The target is a SWIM-type domain-containing protein from Clostridium, possibly just one domain of it: MKYDDFPYYLKYNNEEIQCHVFRWDNTLRAKCKYKNTLVECTCSYRKYLKDMSIIETMIKRHLKTIDEKGEEFYQHYKLKELMEILKS

The starting design is a 93-residue minibinder: NKELKKLIEKLEKAFKSRSKESRKEIKKILMKLAKVLKSKKSYLKKRASKGNKEKIAILEELFNILRFIAKNIKEDGNKELVEAVIEVLKILA

In silico complex, binder last:
């Protein structure tokens, strides 16, 4: 298995958000603290090599959900995803 | 897991009570649950097997949600969110 980690700084709505990106094999996992929420999302490492902007796009989509629908909605959505995984 | 099931029962009982003291108790229970999940995650990480990657991710995400609720619990509580957490924990147990 190959493992990398590196800091990633994202500009969002005039804020600089510090993220950490971890690679485990073909999976990139980004972690950021935004407001009181730890945002965590994943993408393909191979896709990232082809288009490095997918990390920024992916993270911004999560931050936008928090801003538009709130932190409690975001956490509830994550729980629904966990429920689906556990039931499959 | 007997410890996890006991904590889930305590959480349900404390959540049904709507006093200020029950809010403190809910926060304590959520932190204990987070600690149990963190220990389980650490154990799986040390074993470094192919089958643990998905389990580790599930435990980490649930740990973060529990800490969020514990830090941000309101006077009336986060009823729907706590109920959803209890449901997920029961399946995990």
């Amino acid at each position: 298995m190959k493992y990398d980690d590196f800091p990633y700084y994202l500009k969002y709505n005039n804020e600089e958000i510090q993220c950490h990106v971890f690679r485990w094999d073909n999976t990139l996992r980004a972690k950021c603290k935004y407001k009181n929420t730890l945002v965590e999302c994943t993408c393909s490492y191979r896709k990232y090599l082809k288009d490095m902007s997918i990390i920024e796009t992916m993270i911004k989509r999560h931050l936008k959900t928090i801003d538009e629908k709130g932190e409690e909605f975001y956490q509830h959505y994550k729980l629904k995803e966990l429920m689906e995984i556990l039931k499959s | 897991n007997k410890e996890l099931k006991k904590l889930i029962e305590k959480l349900e009982k404390a959540f049904k009570s709507r006093s200020k003291e029950s809010r403190k108790e809910i926060k304590k229970i959520l932190m204990k649950l987070a600690k149990v999940l963190k220990s389980k995650k650490s154990y799986l990480k040390k074993r470094a097997s192919k089958g643990n990657k998905e389990k580790i991710a599930i435990l980490e995400e649930l740990f973060n949600i529990l800490r969020f609720i514990a830090k941000n619990i309101k006077e009336d509580g986060n009823k729907e969110l706590v109920e959803a957490v209890i449901e997920v924990l029961k399946i995990l147990a």

The site on the target has a helical part, with hydrophobic Leu79, Leu82, Met83 and Leu86 following polar Glu71, Glu72, Gln75 and His76, and a strand part bearing Trp24, Arg29, Lys31, Leu38 and Glu40. The binder faces it mainly with helices 3 and 4. All structures and outcomes here come from computed models of the complex, not from measurement.

## Round 1: positions 53 and 62

With p.Lys53Gln and p.Leu62Met, both in helix 3, the design ranks higher than the start, and both edits are kept. Gln53 rests against target Trp24, as the lysine did. Leu62 only grazed target Leu79 and Leu82, whereas the longer, flexible methionine settles against both, and binder Leu92 now meets target Leu86. Fuller hydrophobic packing is a plausible cause, though neither edit is tested alone.

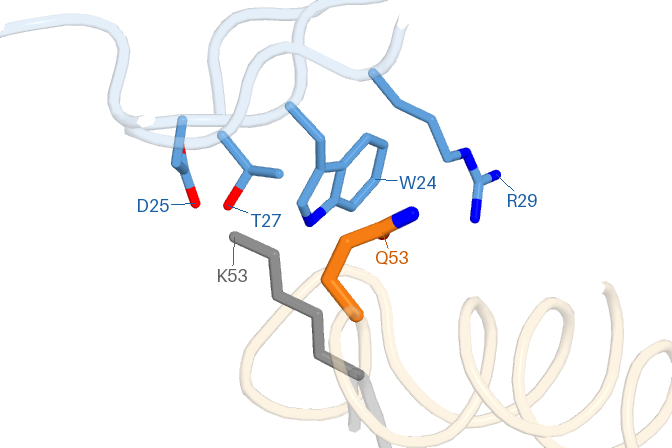
The p.Lys53Gln site near target Trp24, Thr27 and Arg29, with the old side chain gray, the new one orange and target residues blue. Only one of the repeated predictions is pictured each time, with dashes for its possible hydrogen bonds; only those that persist from model to model count as bonds in the text.

## Round 2: positions 49 and 65

Predicted binding is essentially unchanged by p.Ser49Ala and p.Ile65Asn, and neither is kept. Loop residue 49 loses its faint contact with target Trp24, and polar Asn65 gives up the isoleucine's packing against target Leu79. The binder shifts, losing the salt bridge from its Glu60 to target Lys31 while its Lys55 forms hydrogen bonds with target Ser88. The new contacts may offset the lost ones.

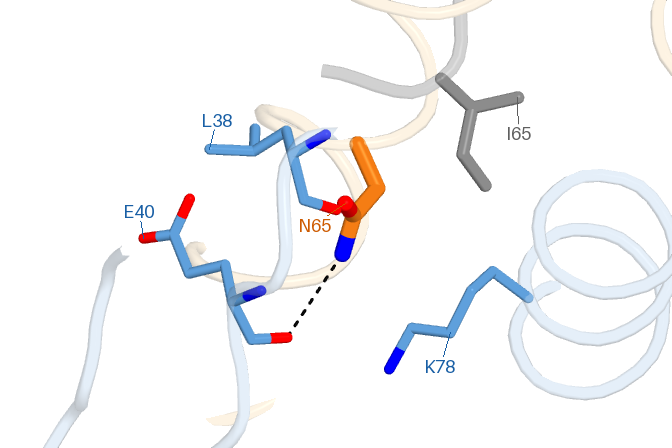
Target Leu38, Glu40 and Lys78 around p.Ile65Asn, with the old binder laid onto the new pose.

## Round 3: positions 68 and 80

The pair p.Phe68Trp and p.Glu80Asp comes out ahead in the prediction and joins the best design so far. In helix 3, Trp68 covers target Glu71, Glu72 and Gln75 as phenylalanine did, and adds a hydrogen bond to Glu71, which its ring NH makes possible. Residue 80 only brushes target His76 either way, so tryptophan is the likelier contributor.

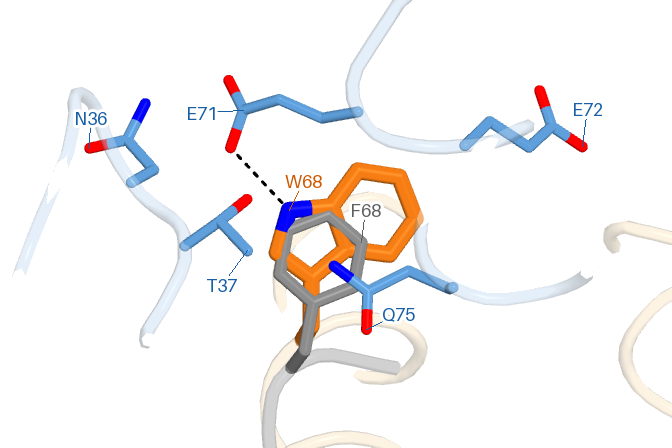
The p.Phe68Trp edit beside target Glu71, Glu72 and Gln75.

## Round 4: positions 60 and 88

Together, p.Glu60Gln and p.Val88Leu give a predicted loss and are dropped. Neutral Gln60 cannot keep the salt bridge to target Lys31. In helix 4, the larger Leu88 retains target Met83 but trades Leu79 for Leu82 and Leu86, and binder Met62 also comes off target Leu79. Either the missing charge or the rearranged packing could be responsible.

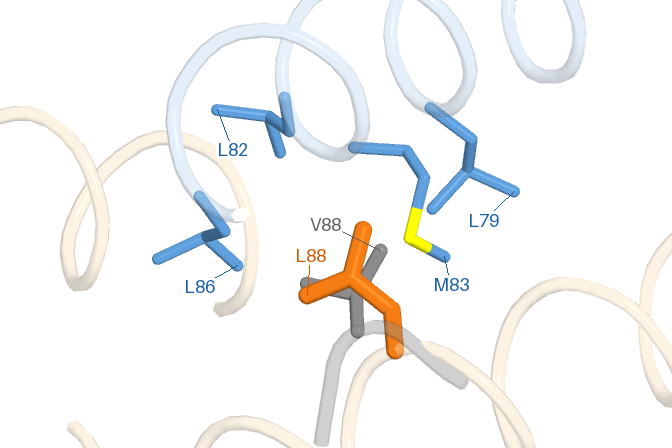
The p.Val88Leu edit among target Leu79, Leu82, Met83 and Leu86.

## Round 5: position 88

On its own, p.Val88Gly ranks lower, so valine stays. Glycine has no side chain to fill the space against target Leu79 and Met83, and it tends to destabilize helices. Farther off, binder Lys74 loses its salt bridge to target Glu72. Valine appears to supply useful hydrophobic bulk here.

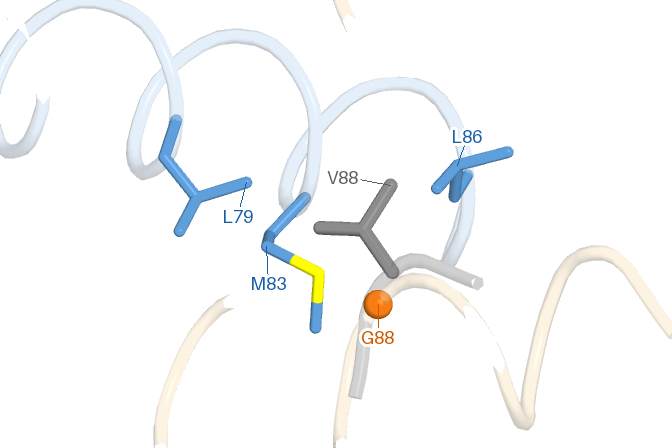
Target Leu79, Met83 and Leu86 around p.Val88Gly.

## Round 6: position 60

The edit p.Glu60Asp leaves predicted affinity about level and is not adopted. Though shorter, aspartate still pairs with target Lys31 and still lies near the like charge of target Glu40. Either acid seems to serve.

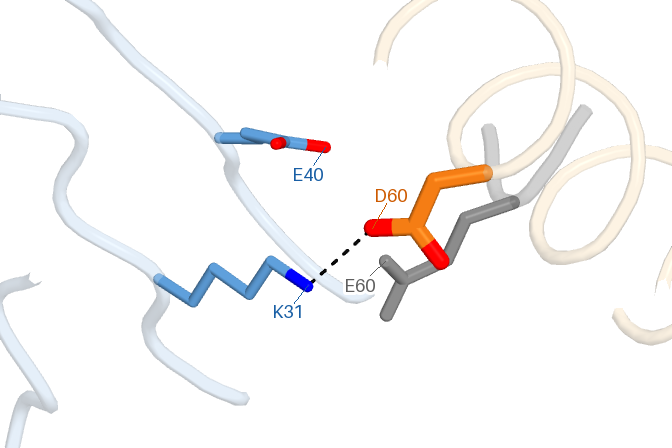
The p.Glu60Asp edit with target Lys31 and Glu40.

## Round 7: position 74

With p.Lys74His the design ranks about the same, and lysine remains. This loop residue goes from a salt bridge with target Glu72 to a glancing contact, while binder Glu60 picks up a bridge to target Arg29. The loop's charge pair may be worth little, or the new one may compensate.

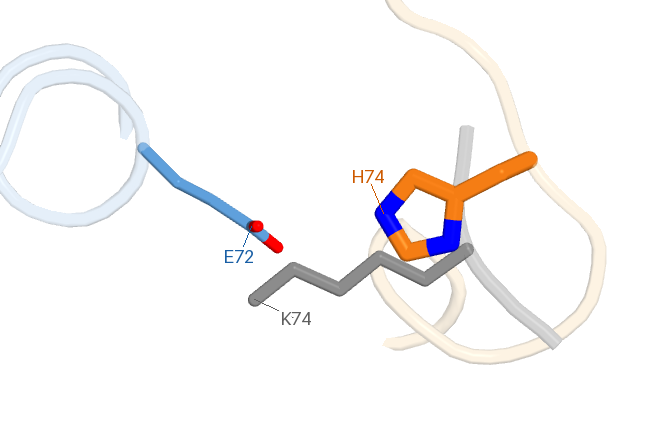
The p.Lys74His edit next to target Glu72.

## Round 8: position 57

Predicted binding holds steady with p.Ala57Gln, which is set aside. Alanine in helix 3 hardly reaches target Arg29, and glutamine merely skims Arg29 and Thr42. Binder Glu54 gains contact with target Ile85, but the added polar length finds no firm partner.

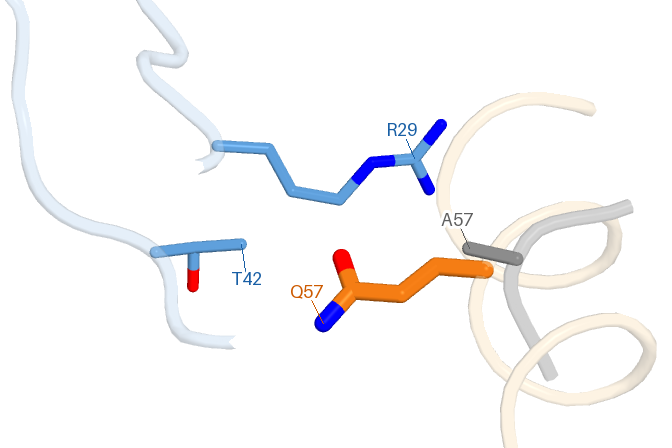
Target Arg29 and Thr42 near p.Ala57Gln.

## Round 9: positions 68 and 87

Combining p.Trp68Asn and p.Glu87Leu brings a large predicted loss, and both are discarded. The binder can no longer be placed reliably, so its new contacts are unknown. Glu87 was marginal, just touching target Met83, which points to the removal of the broad ring over target Glu71, Glu72 and Gln75 as the likelier cause.

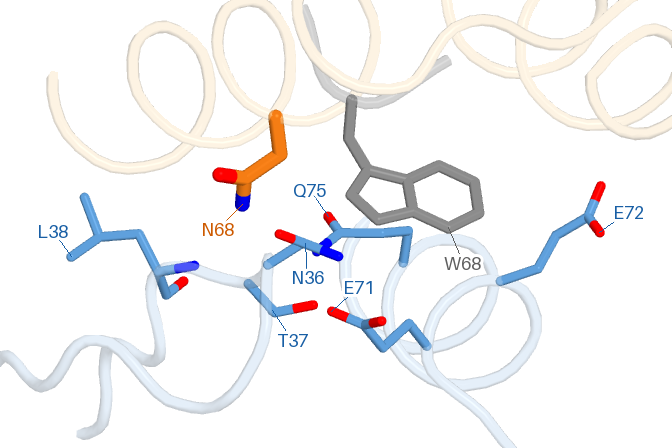
The p.Trp68Asn edit with target Asn36, Leu38, Glu71, Glu72 and Gln75.

## Round 10: positions 65 and 87

The design carrying p.Ile65Pro and p.Glu87Gln falls far behind in the prediction and is dropped. No dependable binding arrangement emerges. Ile65 lay against target Leu79, but round 2 gave up that contact at little overall cost. Proline's disruption of helix 3 is a more probable explanation, although the accompanying edit at the marginal position 87 cannot be excluded.

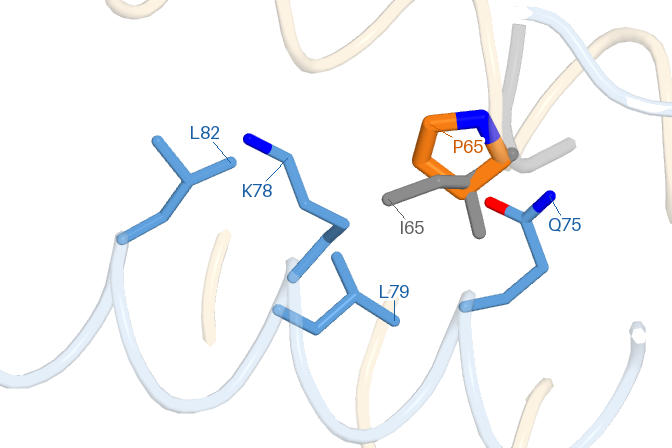
Target Gln75, Lys78, Leu79 and Leu82 around p.Ile65Pro.

## Round 11: positions 60 and 68

With p.Glu60Ile and p.Trp68Phe, predicted binding is sharply reduced, and neither is retained. The model of the complex is too uncertain to read. Isoleucine cannot pair with target Lys31, and phenylalanine cannot donate a hydrogen bond to target Glu71. Earlier designs docked with Phe68, so suspicion falls on a hydrophobic residue facing charged strands, or on the two losses combined.

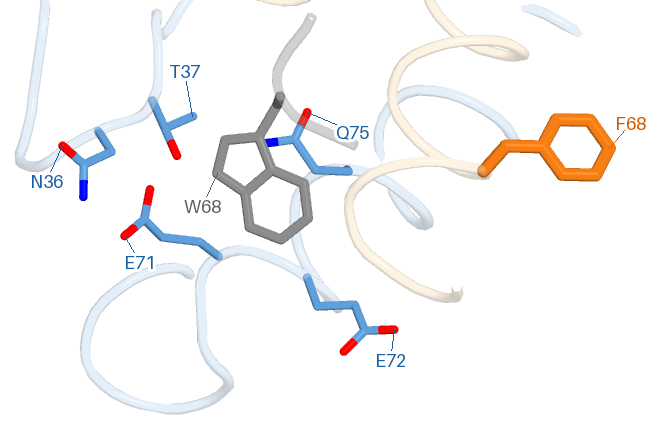
The p.Trp68Phe edit near target Glu71, Glu72 and Gln75, with the variant laid onto the earlier design's pose.

## Round 12: positions 64 and 78

Predicted affinity decreases with p.Asn64Ala and p.Asn78Tyr, so both are left behind. Ala64 still contacts target Leu38, but bulky Tyr78 loses the loop's hydrogen bond to target Glu72. The links from binder Lys74 to target Glu72 and from binder Trp68 to target Glu71 also disappear, suggesting that this polar cluster is disturbed as a whole.

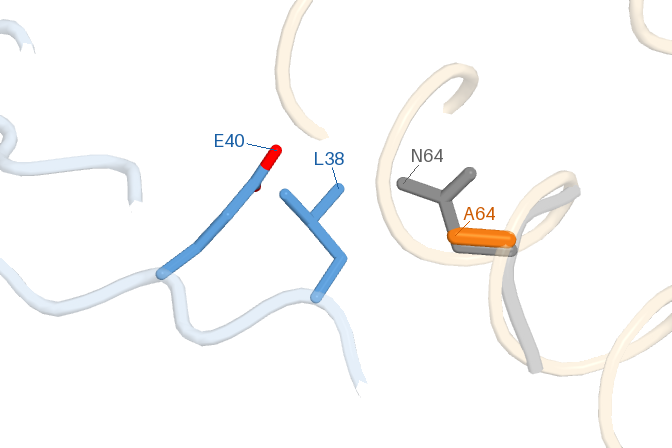
The p.Asn64Ala edit beside target Leu38 and Glu40.

## Round 13: positions 74 and 80

The edits p.Lys74Tyr and p.Asp80Tyr rank lower and are not kept. Tyr74 forfeits the salt bridge to target Glu72 and makes no lasting contact, while Tyr80 stays at the fringe of target His76. Binder Asn78 gains a backbone hydrogen bond to target Glu72. Since His74 lost the same bridge without a penalty, the contacts do not fully explain this result.

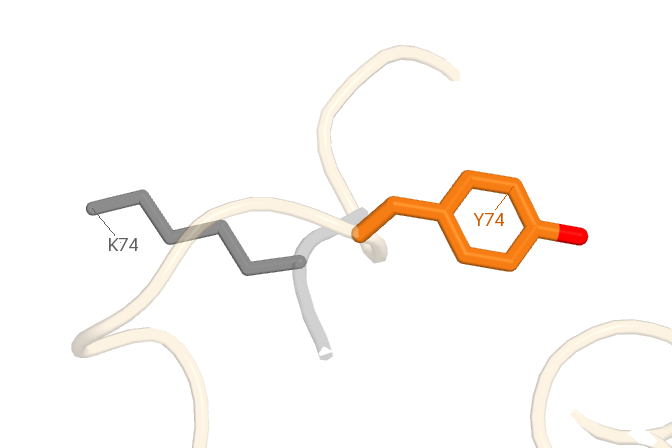
The p.Lys74Tyr edit, with the old binder laid onto the new pose and no target residue close enough to draw.

## Round 14: positions 62 and 78

A predicted loss follows p.Met62Glu and p.Asn78Ser, and the best design so far stands. Glu62 puts a charge beside target Leu79 and Leu82 and scarcely contacts them, a poor chemical match. The shorter Ser78 misses the hydrogen bond to target Glu72, and binder Lys74 loses its bridge there too. Either edit could account for the drop.

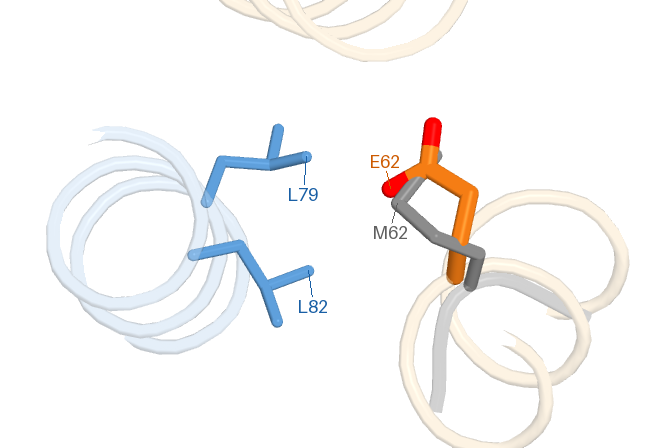
The p.Met62Glu edit facing target Leu79 and Leu82.

## Round 15: position 57

Predicted binding is improved by p.Ala57Ile, which is carried forward. Isoleucine lies snugly against target Arg29, whose side chain offers a nonpolar stretch before its charged tip. Binder Gln53 gains hydrogen bonds to target Thr27 and the backbone of target Trp24, and binder Glu54 meets target Ile85, although binder Asn64 leaves target Leu38. As glutamine made no difference here, branched hydrophobic bulk seems to matter more than length.

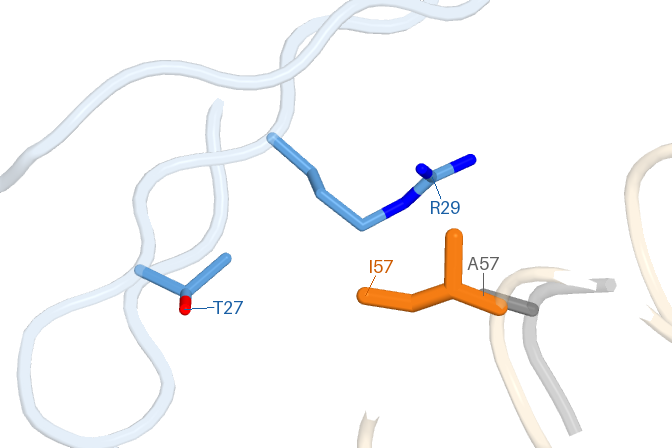
The p.Ala57Ile edit with target Thr27 and Arg29.

## Round 16: positions 45 and 84

With p.Lys45Met and p.Ala84Ile the design ranks far lower, and both are abandoned. It has no trustworthy docked position. Removing Lys45 from helix 2 should, if anything, ease repulsion with target Lys2. Ala84 in helix 4 lightly touched target His76 and Leu79, so isoleucine may crowd that spot, but this is only an inference.

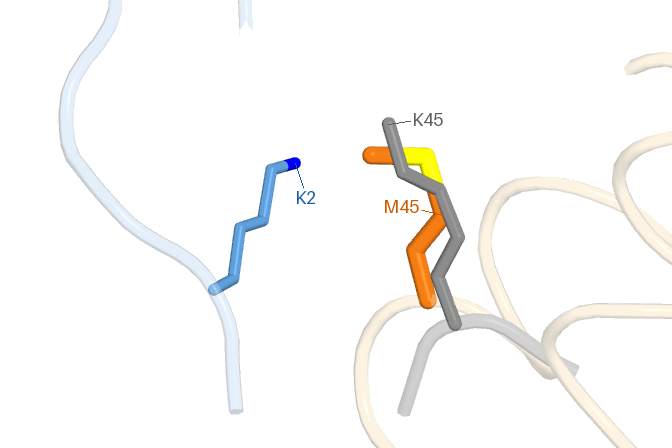
Target Lys2 and p.Lys45Met, with the variant laid onto the earlier design's pose.

## Round 17: positions 64 and 91

Predicted affinity decreases steeply with p.Asn64Lys and p.Ile91Lys, and neither goes forward. Lys64 replaces a hydrogen bond to target Glu40 with a salt bridge and contacts target Leu38. However, binder Glu61 loses its bridge to target Arg29, and binder Gln53 its bond to the target Trp24 backbone. Lys91 still lies against target Met83 and Leu86, bringing a charge to a hydrophobic surface. These costs may outweigh the new bridge.

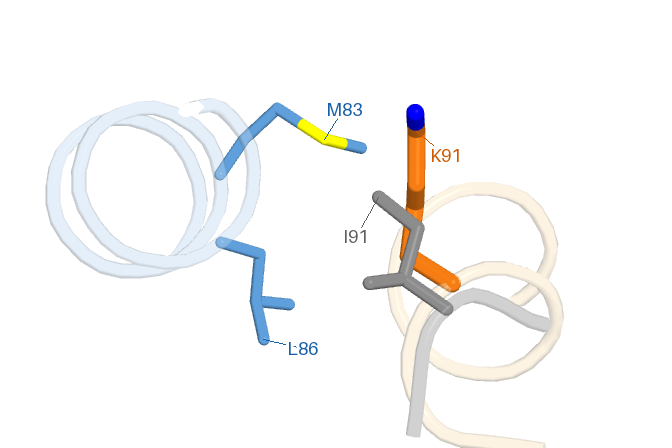
The p.Ile91Lys edit against target Met83 and Leu86.

## Round 18: positions 68 and 84

The pair p.Trp68Tyr and p.Ala84Glu comes out far behind in the prediction and is discarded. Tyr68 still covers target Glu71 and Gln75, but loses the hydrogen bond to Glu71 and the packing against Glu72. Glu84 forms a hydrogen bond with target His76, yet binder Asn78 parts from target Glu72 and binder Ile58 from target Leu86. The smaller ring, crowding at 84, or both may loosen the fit.

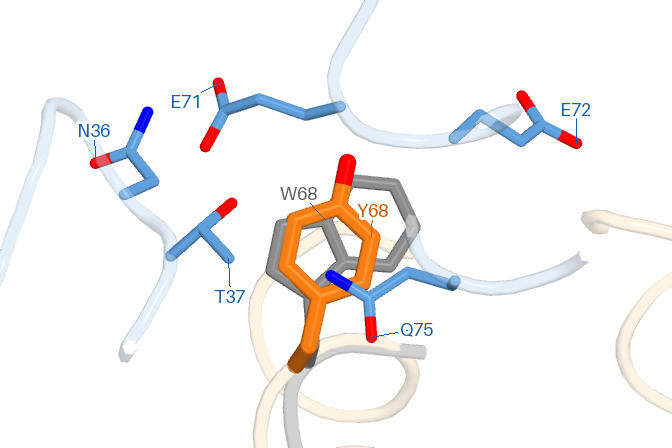
Target Glu71, Glu72 and Gln75 around p.Trp68Tyr.

## Round 19: position 56

The edit p.Ile56Val is about neutral in the prediction, and isoleucine stays. Valine in helix 3 keeps the contact with target Trp24, and binder Trp68 adds a hydrogen bond to the backbone of target Asn36. Either branched side chain appears sufficient against the target's tryptophan.

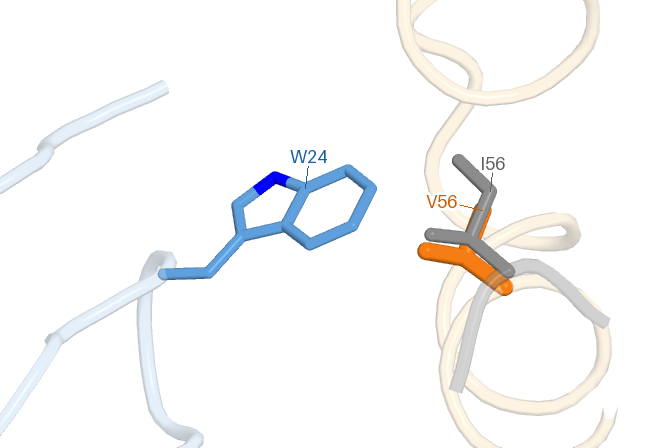
The p.Ile56Val edit beside target Trp24.

## The final design

The best design overall comes from round 15 and ranks far higher than the start, with a confidently predicted interface. It carries p.Lys53Gln, p.Ala57Ile, p.Leu62Met, p.Phe68Trp and p.Glu80Asp.

Its sequence is: NKELKKLIEKLEKAFKSRSKESRKEIKKILMKLAKVLKSKKSYLKKRASKGNQEKIIILEEMFNILRWIAKNIKEDGNKDLVEAVIEVLKILA

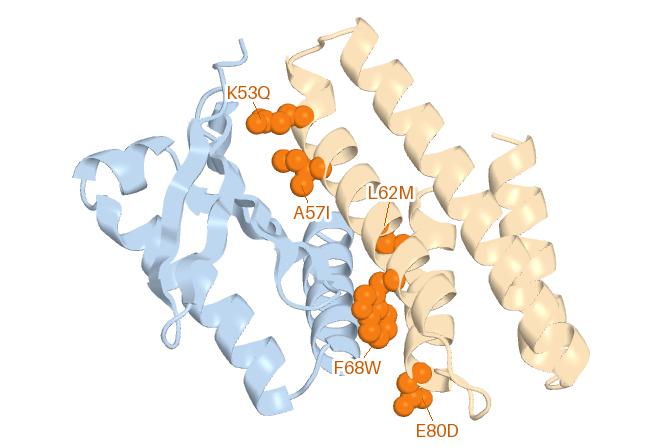
The whole final complex, with the target pale blue, the binder pale orange and side chains that differ from the start as orange spheres.

## What this target wants

The predictions favor hydrophobic cover over target Leu79, Leu82, Met83 and Leu86, supplied by binder Ile58, Met62, Ile65, Val85, Val88, Ile91 and Leu92. At the polar end of that surface, they favor tryptophan at binder position 68, bonded to target Glu71, and asparagine at 78, bonded to target Glu72.

Across the strands, the favored binder has isoleucine at 57 against target Arg29, an acid at 60 for target Lys31, and isoleucine or valine at 56 against target Trp24. Binder Gln53, Glu61 and Asn64 complete the polar network.

The predictions argue against glycine at binder position 88 and, less directly because these edits came in pairs, against charges at 62 or 91, loss of the acid at 60, smaller residues at 68, larger ones at 84 and proline in helix 3. A new salt bridge or hydrogen bond is no assurance of a predicted gain when the surrounding contacts give way.